Mutations in a nanobody modelled against a phage protein

The starting design is a nanobody of 124 residues that meets its target, a phage protein, mainly through its CDR3 loop. Everything described here, structures and outcomes alike, is computed, and none of it comes from an assay.

Target sequence: MSNLKTYVEVHFGGKQRLLKYDVNSACDLEDHFGKGVPAILNEEQIGFRLCRGFYWAGLKWKEHGLTIQRVGLMLNKEIQEEGKTIMDMMEPVMDALKKSRLLNAPKDEFDEQDAVGNEEEPDEDSEVTPN

Starting design: QVQLQESGGGLVQTGGSLRLSCKASGRSISRYNVAWSRQAPGKQREFVASISRSDGSTYYSGSVKGRFTVSRDNAKETVYLQMNDLKPEDSAVYYCAANRGVHVGRFIQLYDYWGRGTQVTVSS

Computed backbone of the complex, before any changes:
Amino acid sequence: MSNLKTYVEVHFGGKQRLLKYDVNSACDLEDHFGKGVPAILNEEQIGFRLCRGFYWAGLKWKEHGLTIQRVGLMLNKEIQEEGKTIMDMMEPVMDALKKSRLLNAPKDEFDEQDAVGNEEEPDEDSEVTPN
Amino acid sequence: QVQLQESGGGLVQTGGSLRLSCKASGRSISRYNVAWSRQAPGKQREFVASISRSDGSTYYSGSVKGRFTVSRDNAKETVYLQMNDLKPEDSAVYYCAANRGVHVGRFIQLYDYWGRGTQVTVSS
């Protein structure tokens, strides 16, 4: 088991699986939904298609060859047999997205205001050694 | 690190209005997507509204849509939540939160920075 803390263990489709998001997962989601990640995340309602897509994209790193239809069958098992709601199923997805740090800038990124109060250099996106 | 401070809470009668402010310091608010959430006693913290750093797109929970408006004033380093037609069920501690990167909207678990909260109480 990796100690990177970039995945979440989830019971899904009858066994324990590893849910993880990275750049490839984000691209898979954008290809699948036909729109950018911000638009996907800000849909007015969280439904079956969104949940299925996130599980598919998040399981593929370990479950090679996984199809969206197979994920649908696994999700159906969780909902109809295990009594989960779509919102219940989204909790591990959000935990995995949080662990990925994919959607947020690093917390240790250089901060001109905290550094010394010096005038800022126009050093965009370059990482400056943190304190 | 960006630091967030909410203000503008208080006691208001049903049907009244309040304007909450989320003031940023340490970093420019213009670098952050900002969300408002709230937590009533005995309930889970829930999403209220958010505003994107990139294009100013806004999103609202169904319970506040049409009554609340989120806005941003980068010159004042502040994000506002205008709350109109307040109801007793709007009573809660209101928190602002921020992240850099993708606008994560309603997914409040994904915001990195949080204020300390401001109490809003709506009397019957």

Numbering is sequential along each chain, and residues belong to the nanobody unless marked as the target's. Val102, Val104, Phe107 and Leu110 cover a hydrophobic surface that includes target Pro38, Leu41, Ile46, Met94 and Leu103. Arg106 hydrogen-bonds to the target backbone, and framework Lys65 forms a salt bridge with target Glu44. Each mutant is compared with the parent sequence, the best design up to that point.

Gly101→Tyr replaces a CDR3 glycine that grazes target Leu103 and Ala105. It is predicted to be neutral and is not kept. The ring packs against target Lys98, Leu103 and Asn104, but the pose shifts and Asn99 loses its hydrogen bond to target Asn104, so gains and losses may cancel.

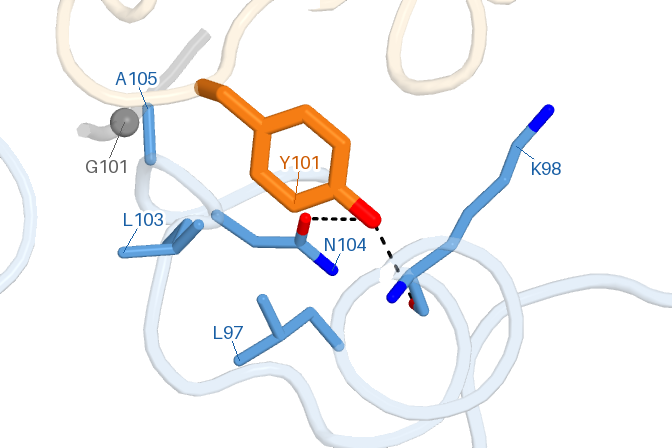
Gly101→Tyr near target Lys98, Leu103, Asn104 and Ala105, with the old side chain gray, the new one orange and target residues blue. Only one of the repeated predictions is pictured each time, with dashes for its possible hydrogen bonds; some don't hold up in repeat predictions, and the text doesn't count them.

Gly105→Phe alters a CDR3 glycine in faint contact with target Asn42. The mutant is a better predicted binder and becomes the parent sequence. Phe105 packs against target Asn42 and hydrogen-bonds to it through its backbone, while Arg106 gains bonds to the backbone of target Leu41 and Asn42. A firmer hold on this helix plausibly outweighs the contacts lost by Tyr59 and Asn99.

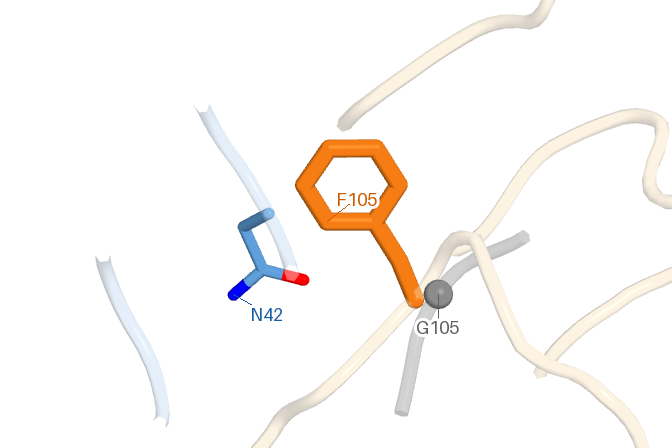
Gly105→Phe beside target Asn42.

In Arg106→Ser + Tyr113→Arg, the original arginine bonds to the backbone of target Leu41, Asn42 and Glu44 and lies against target Asn42 and Ile46, whereas Tyr113 has no steady contact. The pair is predicted to be strongly deleterious. No reliable pose emerges. Serine is probably too short to replace those bonds, although the two mutations are not separated.

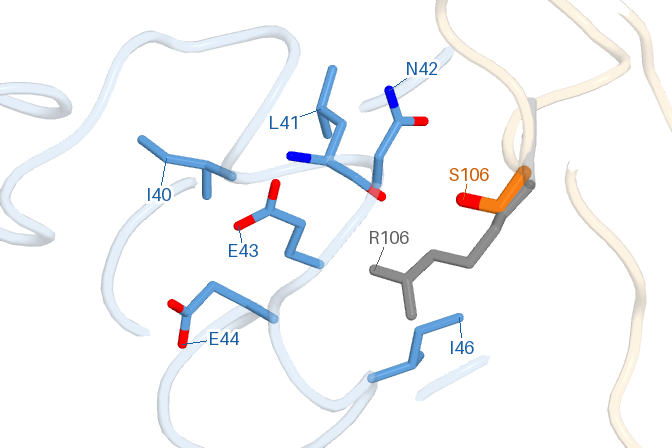
Arg106→Ser laid onto the parent's pose, near target Leu41, Asn42, Glu44 and Ile46.

Arg100→Ser + Tyr111→Gly + Asp112→Gly changes three CDR3 residues. Arg100 forms a salt bridge with target Asp108, Asp112 forms one with target Lys98, and Tyr111 brushes that lysine. This mutant is far inferior by the score. It cannot be placed on the target with confidence. Lost charge pairs and a loop loosened by two glycines could both contribute.

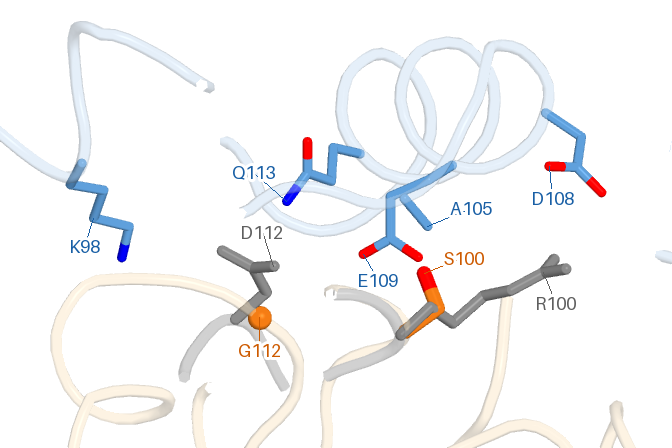
Arg100→Ser and Asp112→Gly laid onto the parent's pose, near target Lys98 and Asp108.

His103→Val + Arg106→His + Tyr113→Pro involves a histidine whose backbone bonds to target Asn42, the arginine that holds the target backbone, and the unengaged tyrosine. It is expected to reduce affinity sharply. The model finds no dependable pose. Histidine lacks arginine's reach and proline may distort the base of the loop, but no single cause is isolated.

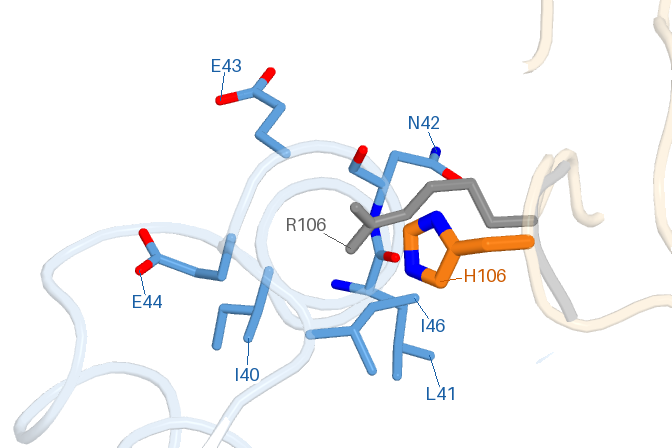
Arg106→His laid onto the parent's pose, near target Leu41, Asn42, Glu44 and Ile46.

Arg100→Ile + Tyr113→Trp replaces the partner of target Asp108 and the same free tyrosine. The predicted effect is neutral, so the parent sequence stays. Ile100 packs against target Phe110, Trp113 finds no lasting partner, and Arg27 gains a salt bridge with target Asp111. These new contacts may compensate, suggesting that the Arg100 salt bridge is replaceable here.

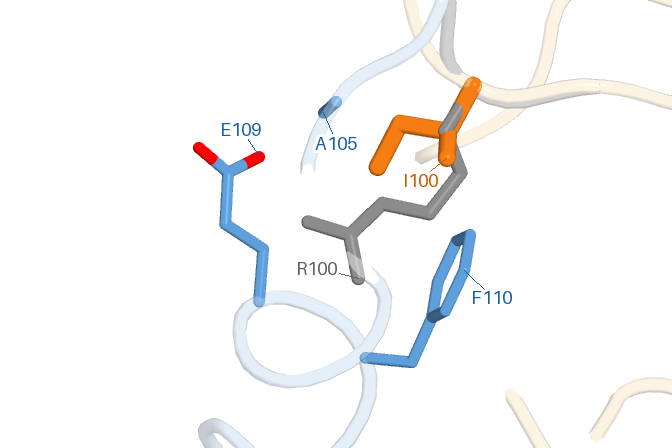
Arg100→Ile near target Ala105, Glu109 and Phe110, with the parent laid onto the new pose.

Arg106→Ile changes only the arginine bonded to target Leu41, Asn42 and Glu44. The result is a poorer predicted binder. Ile106 still packs against target Ile46 but makes none of the hydrogen bonds, and Gln109 loses its bond to target Glu91. Hydrophobic contact alone seems insufficient, probably because the target's backbone carbonyls call for a long hydrogen-bond donor.

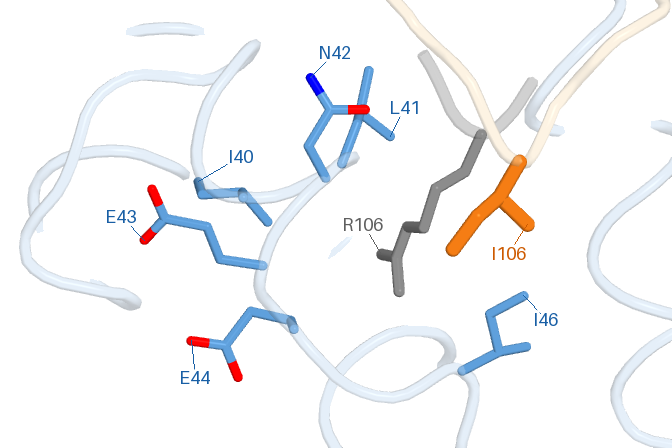
Arg106→Ile near target Leu41, Asn42, Glu44 and Ile46.

Gly101→Tyr + His103→Thr pairs the glycine skimming target Leu103, Asn104 and Ala105 with the histidine bonded to target Asn42. The combination is expected to enhance affinity greatly and becomes the parent sequence. Tyr101 packs against target Leu103 and Asn104, while Thr103 only grazes target Pro38 and Asn42. In the shifted pose, the Arg100 backbone pairs with that of target Ala105, and the Val104 backbone bonds to target Asn42. The smaller threonine may let the loop settle around the ring, but Tyr101 alone was neutral in an earlier background, so the credit cannot be divided.

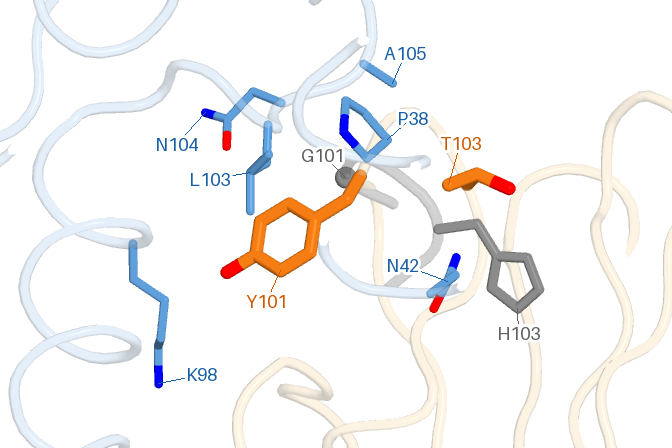
Gly101→Tyr and His103→Thr near target Pro38, Asn42, Leu103 and Asn104, with the parent laid onto the new pose.

Asn33→Asp + Gly56→Asp alters CDR1 and CDR2 residues that make no steady target contact. By the score, the mutant is much inferior. Neither aspartate engages the target, yet the pose moves and the backbone bonds of Arg100 and Val104 disappear. The effect appears to be indirect.

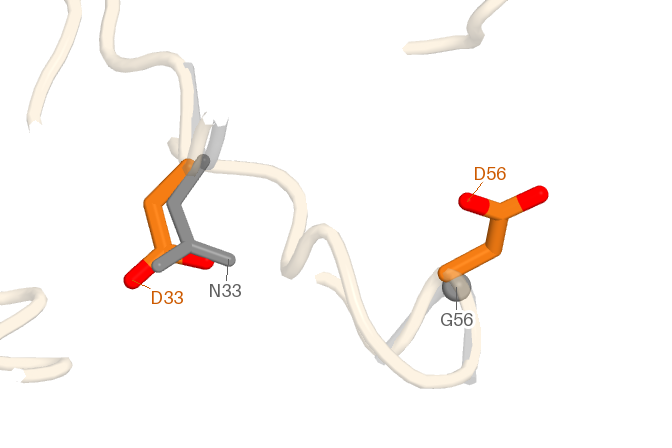
Asn33→Asp and Gly56→Asp with the parent laid onto the new pose and no target residue close enough to draw.

Asn33→Asp is next made alone, at the same site away from the target. It is predicted to be highly deleterious. Asp33 makes no steady contact, but Arg31 loses its salt bridge with target Asp114 and Arg100 its backbone pairing. This mutation thus suffices for a large loss in this background, though its own contacts do not explain why.

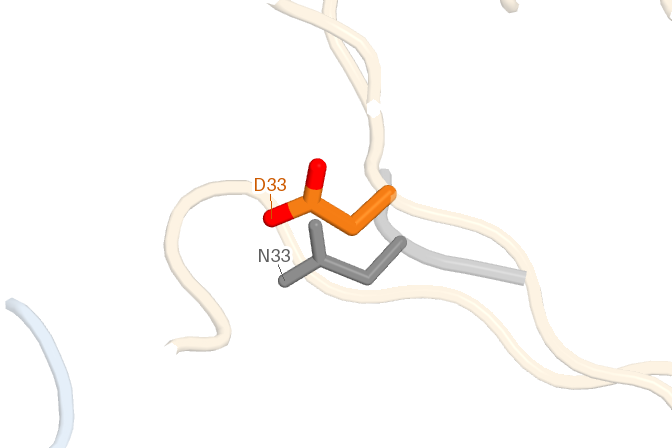
Asn33→Asp, with no target residue close enough to draw.

Asn33→Asp + Val102→Leu also changes a valine that packs against target Pro38 and Leu103 and pairs with the latter's backbone. This is a far poorer predicted binder. Leu102 keeps the packing but not the backbone bond, and Phe105 leaves target Pro38 and Leu41. Leucine apparently does not offset Asp33.

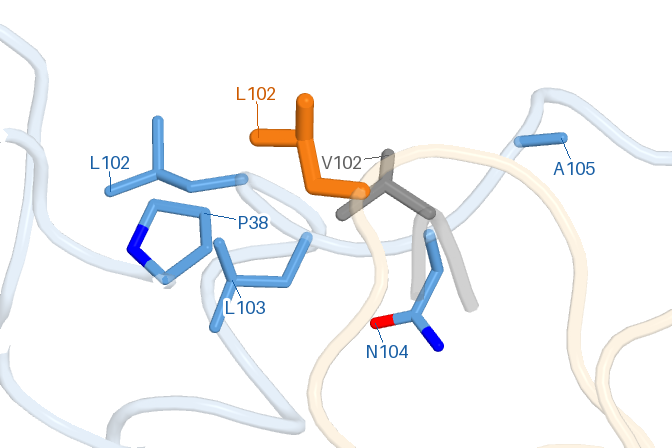
Val102→Leu near target Pro38 and Leu103.

In Arg31→Tyr + Ser52→Pro, the CDR1 arginine contacts target Phe110 and pairs with target Asp114, while the CDR2 serine has no steady partner. Predicted binding is essentially unchanged, and the pair is not retained. Neither new residue holds the target. Tyr101 trades target Leu103 and Asn104 for a backbone bond with target Ala105 and packing against target Lys107, which may balance the loss of Arg31.

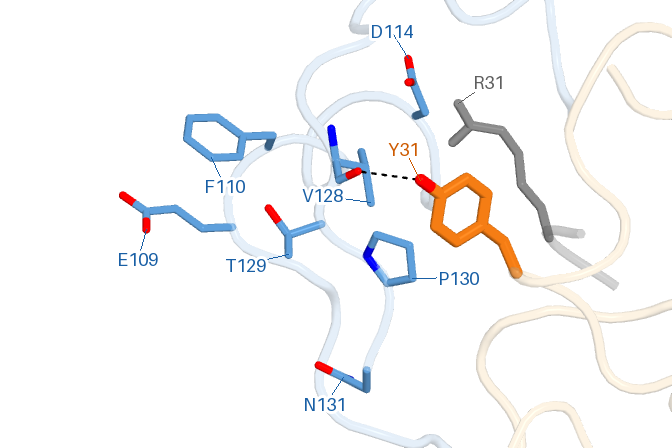
Arg31→Tyr near target Phe110 and Asp114.

Asn33→Asp + Ser52→Pro + Val102→Leu combines the two sites lacking steady contacts with the valine on target Pro38 and Leu103. The mutant is predicted to be beneficial and becomes the parent sequence. None of the three new residues holds the target steadily. Instead, Tyr101 pairs with the backbone of target Ala105, Thr103 packs against target Pro38, and framework Gln44 bonds to target Asp88. Only Pro52 distinguishes this mutant from Asn33→Asp + Val102→Leu, so proline makes the difference in this background, perhaps by reshaping CDR2 and the way CDR3 rests beside it.

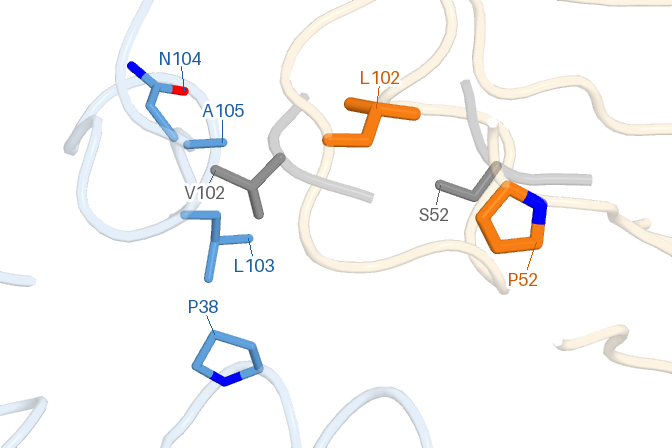
Val102→Leu and Ser52→Pro, with target Pro38, Leu103, Asn104 and Ala105.

Arg100→His + Gln109→Tyr replaces an arginine now paired with target Asp111 and a glutamine that packs against target Met94 and bonds through its backbone to target Lys98. A large reduction in affinity is expected. His100 only brushes target Asn104 and Ala105, Tyr109 packs against target Ile46, Met87 and Met94, and the bonds of Gln44 to target Asp88 and Tyr101 to target Ala105 are lost. The larger ring may displace the loop, or the salt bridge may matter more in this pose.

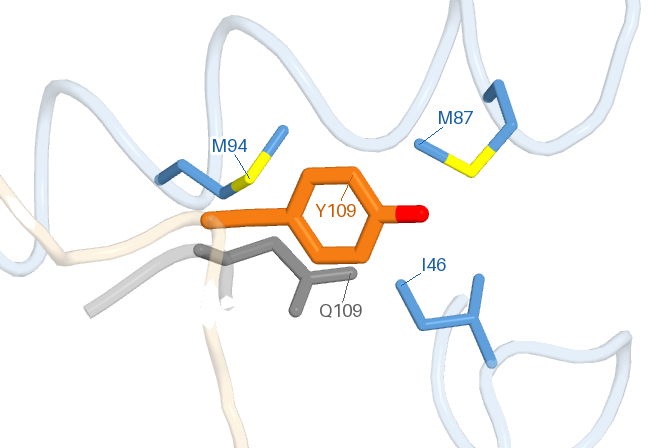
Gln109→Tyr near target Ile46, Met87 and Met94, with the parent laid onto the new pose.

Phe105→Ile + Asp112→Tyr changes residues that bond to target Asn42 and pair with target Lys98, respectively. The mutant proves markedly inferior by the score. Ile105 keeps the backbone bond, but Tyr112 packs against target Asn104 and the salt bridge is gone, as are those same Gln44 and Tyr101 bonds. The lost charge pair is a plausible cause, though it is not tested alone.

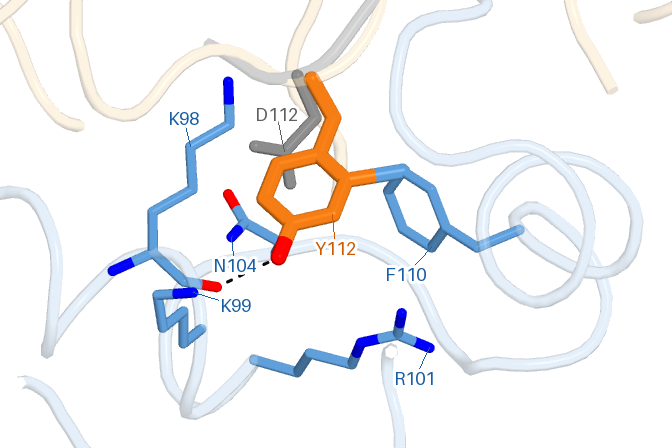
Asp112→Tyr near target Lys98 and Asn104, with the parent laid onto the new pose.

The best design overall carries Asn33→Asp + Ser52→Pro + Gly101→Tyr + Val102→Leu + His103→Thr + Gly105→Phe. It is a far better predicted binder than the starting design, and its interface is modelled with confidence.

Final design: QVQLQESGGGLVQTGGSLRLSCKASGRSISRYDVAWSRQAPGKQREFVASIPRSDGSTYYSGSVKGRFTVSRDNAKETVYLQMNDLKPEDSAVYYCAANRYLTVFRFIQLYDYWGRGTQVTVSS

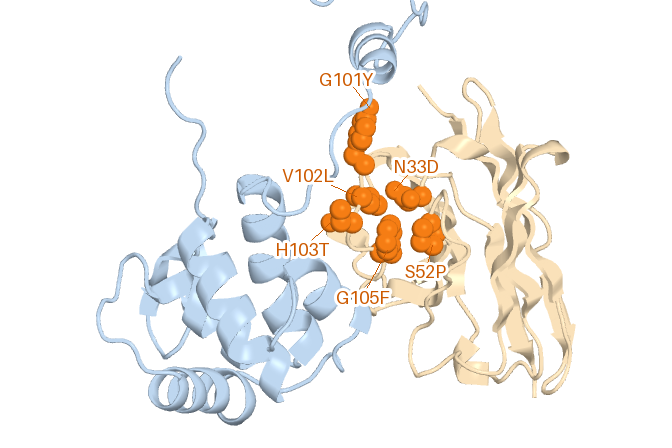
The whole final complex, with the target pale blue, the nanobody pale orange and side chains that differ from the start as orange spheres.

The predictions favor a CDR3 that covers the target's hydrophobic surface and is fastened by polar contacts around it. Nonpolar Val104, Phe107 and Leu110 together cover target Pro38, Leu41, Ile46, Met90, Met94 and Leu103. Position 106 is best served by arginine, bonding to the backbone of target Leu41, Asn42 and Glu44, with phenylalanine preferred to glycine at 105. Tyrosine at 101, accompanied by a small polar threonine at 103, lies along target Ala105 to Asp108. At the edges, Asp112 complements target Lys98, Arg31 and Arg100 meet target Asp108 and Asp111, and Gln44 bonds to target Asp88 and Glu91, although both arginines were replaceable in earlier backgrounds.

The predictions argue against shortening Arg106 and against introducing Asp33 without Pro52 and Leu102. Replacing Asp112 or enlarging Gln109 also looks risky, on the weaker evidence of combined mutations. Even positions that never touch the target are best judged together with the rest of the sequence.